The exposed edge of a β-sheet poses a chemical problem: its backbone offers hydrogen bonds, but a partner must also accommodate the charged and nonpolar side chains around it. This site on PaaZ, a bifunctional protein from Pseudomonadota, presented such an edge to a 67-residue minibinder. All structures were computer models, and all binding effects were predicted from them rather than measured.

Target: MYYEEFEIGMELRTPRRTVTLTDIVNFAGITGDFNAPHSDHEFCKTQSYGEPIAHGPLVWSMAGGLGYASGITDGTVVAMLGVDKWRVHLPVKHGDTIHVVQRVIAMRETSKPDKGIVTFDREIRNQRDEVVQSAIATNMYLRRPPAETAQG

Starting binder: GRVVVKFENLDEDDQRELQRFLDSINPSLRVFGAVRVAVALDGPEAQERGRALRERLRARAAERAAR

Predicted starting complex, target first:
Amino acid sequence: MYYEEFEIGMELRTPRRTVTLTDIVNFAGITGDFNAPHSDHEFCKTQSYGEPIAHGPLVWSMAGGLGYASGITDGTVVAMLGVDKWRVHLPVKHGDTIHVVQRVIAMRETSKPDKGIVTFDREIRNQRDEVVQSAIATNMYLRRPPAETAQG
Amino acid sequence: GRVVVKFENLDEDDQRELQRFLDSINPSLRVFGAVRVAVALDGPEAQERGRALRERLRARAAERAAR
């Protein structure tokens, strides 16, 4: 989406994605984070969640991918500028399905005509519509090119 | 609920004052060189303060334009 397509108070929803054990193992492999809650099935059996849980950062990263899949960021996101007040509320087990619900809470324009900044109140929710993570996410987007500059 | 407050024609002094206000309610909201800012404000106190700031900054912008 171009900057001009966003509007304060606009709610944006993504497709769903099931978090798999393969995703957790791959993320552990990429990061080196083999802490027992993510990798040790016998340890997990002794805990309230009972089975391996996704890394907090894995779930957050998948939310970015869902933004791409929904068309929000594809071809128009310039940069991630910040993530504030990031909170993990509930564990995400393998087999859980996540999606993103986010609302535009601020928009900023500089004197330059080509980029704008959008700030979201972002929620990552599970298959029961429970908030598993929340944050304030700020991204820079392309603005629409002027119509008169397009070969006319 | 939520009320949208719009700040327009911001000069550098206006941007600093708006940033101080936003720091008191949600420091994740960065002005950073913006000449126009739209923000959703929750709660009657933040909304009243935001509207008052908007009116003050509009008066300052009108003063600049009159010169």
């Amino acid at each position: 989406m171009y900057y001009e397509e966003f509007e304060i108070g606009m709610e944006l929803r993504t497709p769903r994605r099931t978090v798999t054990l393969t995703d957790i193992v791959n993320f552990a492999g990429i990061t080196g984070d083999f802490n027992a809650p993510h990798s040790d099935h016998e340890f997990c059996k002794t805990q309230s969640y009972g089975e391996p849980i996704a890394h907090g950062p894995l779930v957050w990263s998948m939310a970015g991918g869902l933004g791409y899949a929904s068309g929000i960021t594809d071809g128009t996101v310039v940069a991630m500028l910040g993530v504030d007040k990031w909170r993990v509320h509930l564990p995400v087990k393998h087999g859980d399905t996540i999606h993103v619900v986010q609302r535009v809470i601020a928009m900023r324009e500089t004197s330059k005509p080509d980029k704008g900044i959008v700030t979201f109140d972002r929620e990552i929710r599970n298959q029961r519509d429970e908030v598993v993570q929340s944050a304030i996410a700020t991204n820079m987007y392309l603005r629409r090119p002027p119509a008169e500059t397009a070969q006319g | 609920g939520r009320v949208v407050v719009k700040f327009e024609n911001l000069d550098e002094d206006d941007q600093r004052e708006l940033q101080r206000f936003l720091d008191s309610i949600n420091p994740s909201l960065r002005v950073f060189g913006a000449v126009r800012v739209a923000v959703a404000l929750d709660g009657p106190e933040a909304q009243e303060r935001g509207r008052a700031l908007r009116e003050r900054l509009r008066a300052r912008a009108a003063e600049r334009a009159a010169r």

At the start, the binder's second strand made backbone hydrogen bonds to target I105, M107 and E109, and the preceding loop reached target D84, R108 and I136. Each mutant was compared with its parent, the best design so far. Mutations always refer to the binder.

## Mutant 1: L29I+A40S

L29I+A40S was expected to be a stronger binder and became the parent. In the binder's loop, L29 had rested against target I105 and T119, whereas the β-branched I29 met I105 and A106. On the strand, S40 kept alanine's packing and backbone hydrogen bond with target I105. The loop may have fitted better, but neither mutation was tested alone.

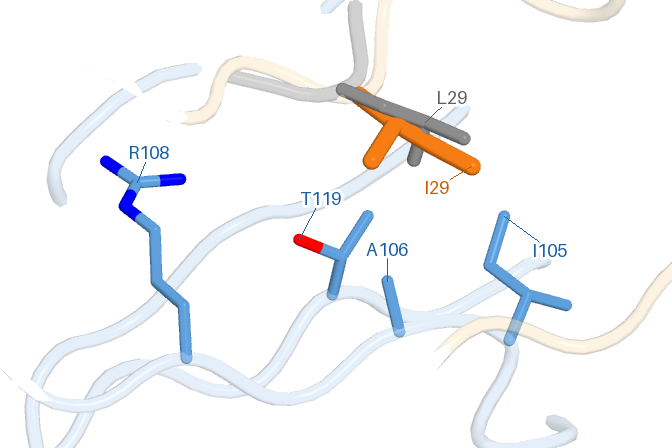
L29I, with the old side chain gray, the new one orange, and target I105, A106, R108 and T119 blue. The close-ups each come from a single predicted structure, whose polar contacts are dashed; the text follows the consensus of the predictions, so the two can differ.

## Mutant 2: N26D+R36V

N26D+R36V gave a far weaker predicted binder. Binder N26 had grazed target K85, I105 and I136, while R36 formed a salt bridge with target E109. The mutant could not be placed reliably. Valine cannot supply that charge pairing, a plausible cost, though the new aspartate may also have mattered.

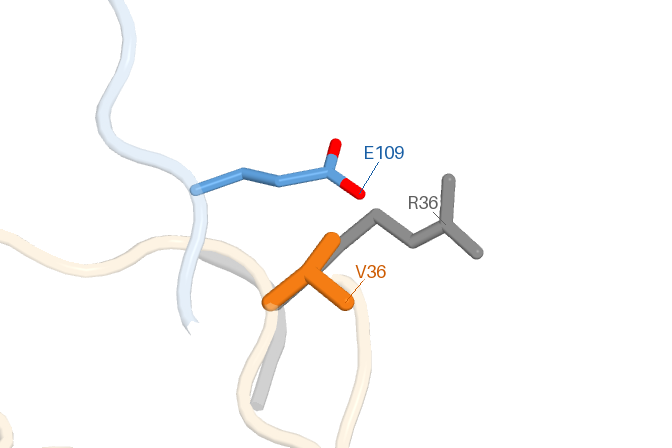
R36V beside target E109.

## Mutant 3: R36N

R36N was expected to weaken binding. Asparagine preserved the backbone pairing and packing with target E109, but an ordinary hydrogen bond replaced the salt bridge. This single change suggested that positive charge was useful opposite the glutamate.

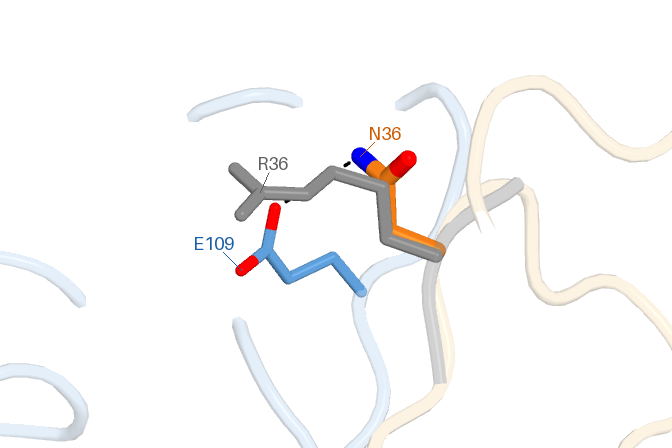
R36N with target E109.

## Mutant 4: S40F

With S40F, predicted binding became far weaker. Binder S40 had sat against target I105, held by a backbone hydrogen bond, and phenylalanine left no dependable bound structure. Since alanine and serine both fitted here, the ring was probably too bulky for the paired strands.

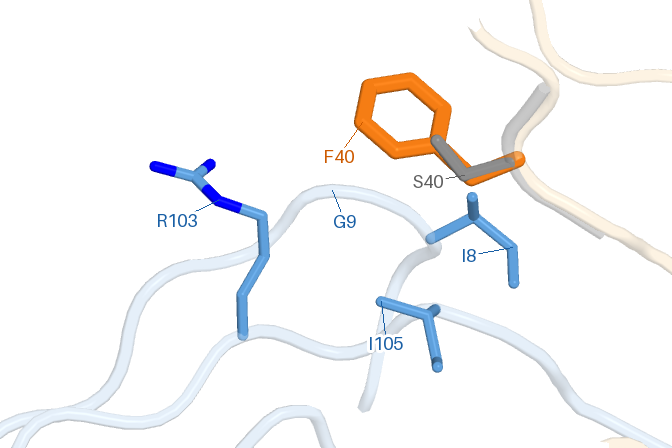
S40F near target I8, G9, R103 and I105.

## Mutant 5: R2S+A34F+R36E

A far weaker binder was expected from R2S+A34F+R36E. In the parent, R2 lay near the like-charged target R103, A34 touched target R108, and R36 paired with target E109. The mutant's placement was uncertain. Repulsion between E36 and target E109 could have outweighed any relief from removing R2, but the effects could not be separated.

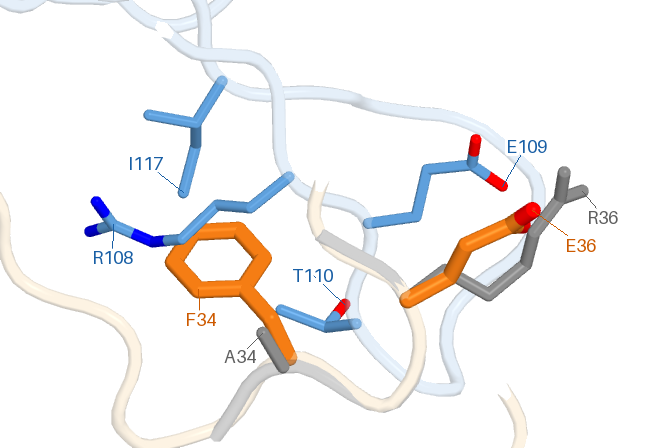
R36E and A34F overlaid on the parent's pose, with target R108, E109, T110 and I117.

## Mutant 6: R36P

R36P was predicted to bind far more weakly, and no convincing complex emerged. Binder R36 had engaged target E109 through both backbone and side chain. Proline has neither an amide hydrogen nor a charge, so it likely disrupted the strand pairing as well as the salt bridge.

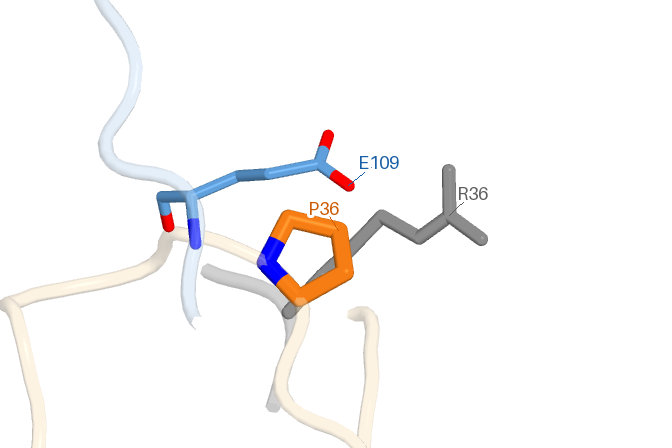
R36P superimposed on the parent's pose beside target E109.

## Mutant 7: V4T+S28D+A34G

V4T+S28D+A34G was expected to be a much weaker binder. Binder V4 had contacted target I8, S28 had met D84 and I136, and A34 had touched R108; the new contacts could not be trusted. Aspartate beside target D84 suggested repulsion, although threonine's polarity and glycine's flexibility were also possible causes.

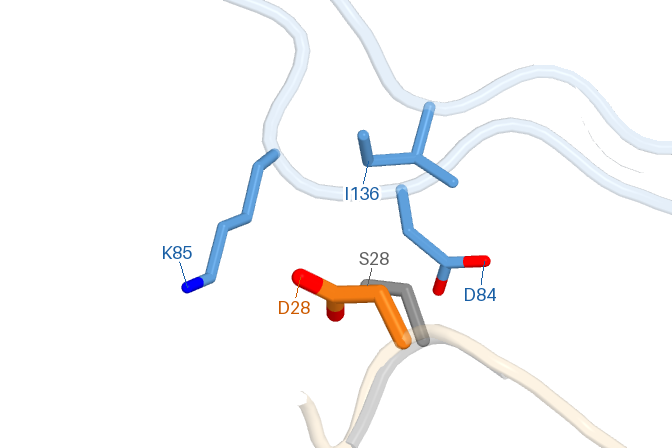
S28D among target D84, K85 and I136.

## Mutant 8: F32E

F32E yielded a stronger predicted binder and was carried forward. This loop position only brushed target R108 before and after, so direct contacts did not explain the gain. Longer-range attraction between glutamate and that arginine was one possibility.

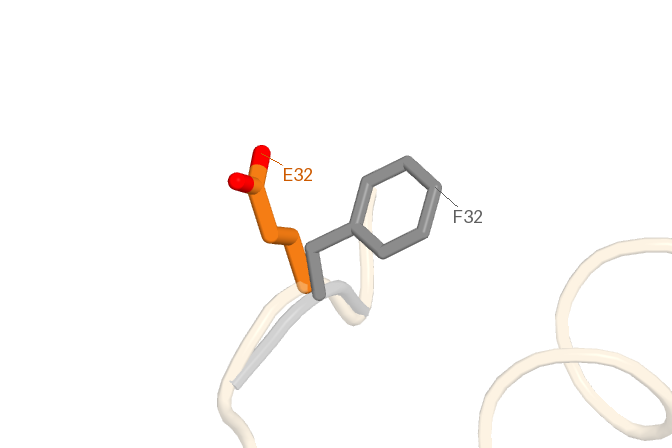
F32E, with no target residue close enough to be drawn.

## Mutant 9: A38L

A38L left expected binding about the same, and the parent was retained. Both residues lay against target I8 and made a backbone hydrogen bond to target M107. The strand apparently had room for leucine, but the larger side chain found no new partner.

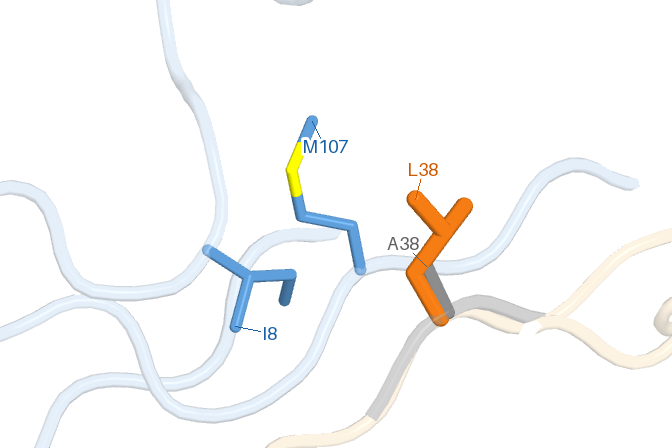
A38L next to target I8 and M107.

## Mutant 10: S28I+G33Q

For S28I+G33Q, the prediction was far weaker binding. Binder S28 had nestled against target D84 and I136, and G33 had skimmed target E109, T110 and S111. No reliable arrangement was found afterward. Isoleucine may have crowded its neighbors, or the loop may have needed glycine's backbone freedom.

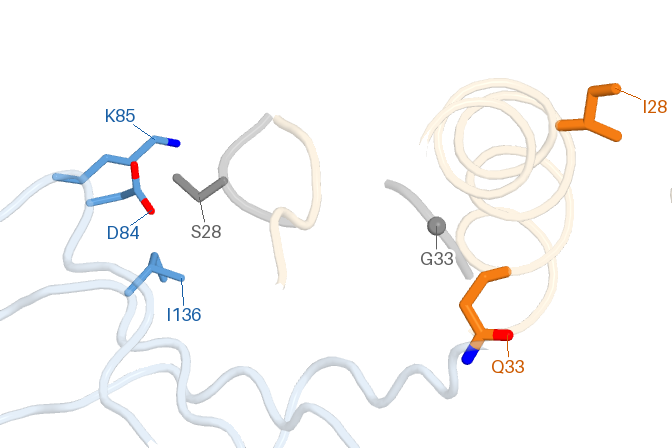
S28I and G33Q laid onto the parent's pose, with target D84, K85 and I136.

## Mutant 11: V35R

V35R was expected to make a far weaker binder. Binder V35 had bonded to the backbone of target E109 and leaned on T110 and S111, but the mutant had no well-defined position. Compact, β-branched valine favors strands, and a long, charged replacement may have unsettled this end of the pairing.

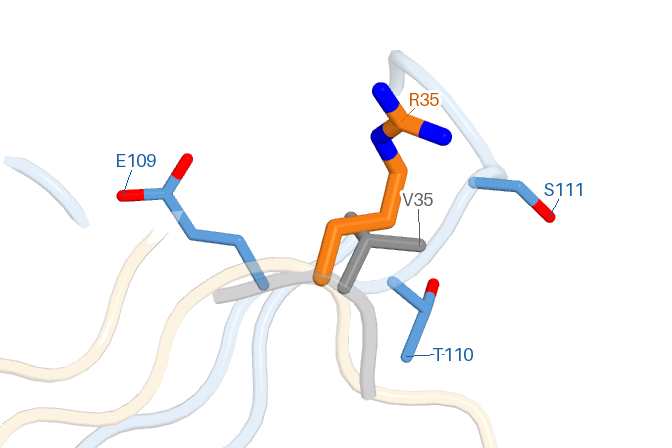
V35R alongside target E109, T110 and S111.

## Mutant 12: R30W

Predicted binding fell sharply with R30W. Tryptophan kept the loop's backbone hydrogen bond to target R108 and added packing against target L81, R108 and T138. These contacts did not account for the loss, a reminder that touching more of a target need not improve a design.

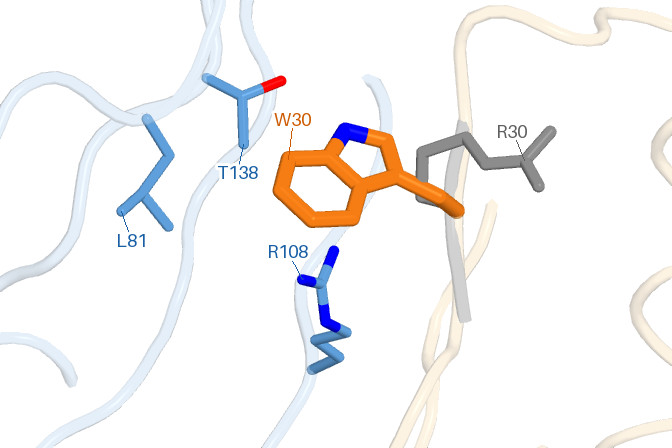
R30W with target L81, R108 and T138.

## Mutant 13: V39W

V39W was expected to bind far more weakly. On the binder's strand, V39 had rested against target A106; with tryptophan, the bound geometry was unresolved. The large indole ring probably could not fit where valine had.

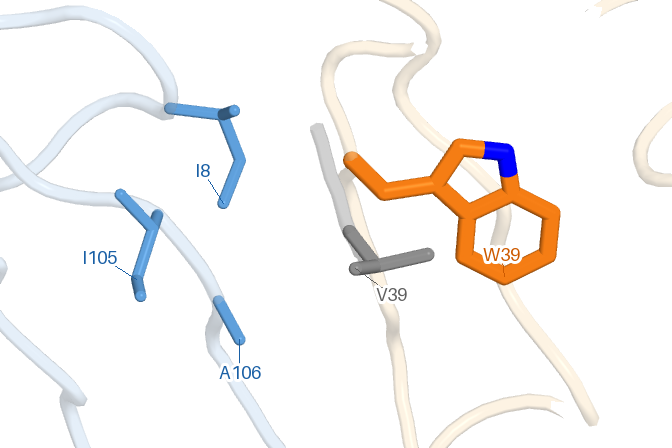
V39W placed on the parent's pose near target I8, I105 and A106.

## Mutant 14: R36K+A38L+R54E

R36K+A38L+R54E was expected to be a stronger binder and became the parent. Binder K36 preserved the salt bridge and backbone pairing with target E109, and L38 now packed against target M107 as well as I8. Position 54, in the binder's second helix, made no lasting target contact with either residue. Because A38L alone had been neutral, the gain presumably required at least one of its companions.

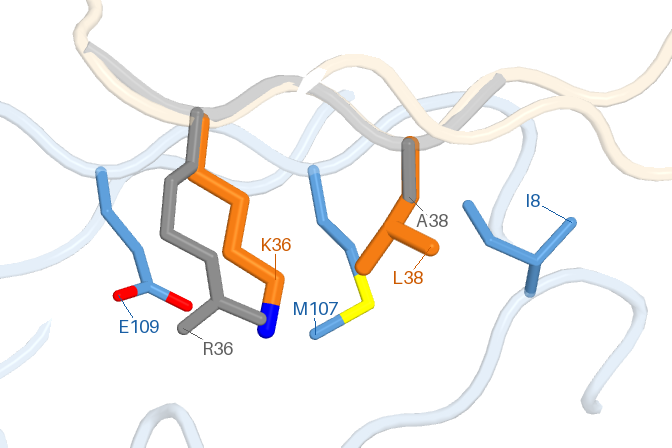
A38L and R36K with target I8, M107 and E109.

## Mutant 15: P27S

P27S strengthened predicted binding and was kept. Either residue only grazed target K85, but neighboring binder N26 gained a backbone hydrogen bond to that lysine, while binder I29 lost contact with target I105. Removing proline's rigid ring may have let the loop settle differently.

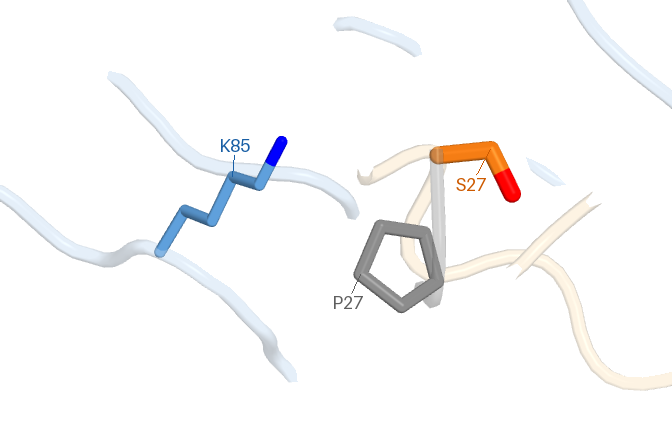
P27S near target K85.

## Mutant 16: R2W+V31Q+L38F

R2W+V31Q+L38F produced a far weaker predicted binder. Binder W2 touched target R103 without the former charge conflict, Q31 remained marginal to target R108, and F38 kept leucine's contacts with target I8 and M107. However, binder K36 lost its salt bridge to target E109. Added bulk may have shifted the interface, though no single mutation could be blamed.

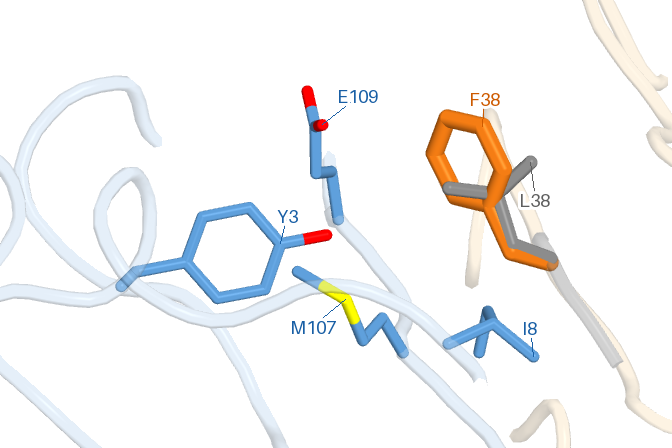
L38F among target Y3, I8, M107 and E109.

## The resulting design

Mutant 15 was the best overall and was expected to be a far stronger binder than the start. It carried P27S+L29I+F32E+R36K+A38L+A40S+R54E.

Final binder: GRVVVKFENLDEDDQRELQRFLDSINSSIRVEGAVKVLVSLDGPEAQERGRALEERLRARAAERAAR

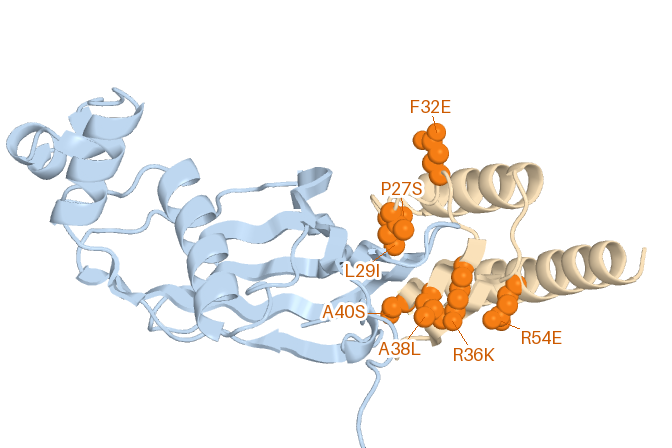
The final complex, with the target pale blue, the binder pale orange, and side chains that differ from the start as orange spheres.

## What the target wanted

The predictions favored a binder strand whose positions 35, 36, 38 and 40 paired with the backbone of target E109, M107 and I105. Its preferred side chains were valine at 35 and 39, lysine or arginine at 36 facing target E109, alanine or leucine at 38 against target I8, and a small residue at 40.

In the binder's loop, the favored design used the backbones of 26 and 30 to reach target K85 and R108. It kept small residues at 28 and 34 and placed isoleucine at 29 against target A106. Serine was preferred to proline at 27, and glutamate to phenylalanine at 32.

The predictions argued against large aromatics at binder positions 30, 39 and 40, arginine at 35, and proline or loss of positive charge at 36. Acidic or bulky residues at 28 and phenylalanine at 38 also looked risky, although they were tried only alongside other mutations.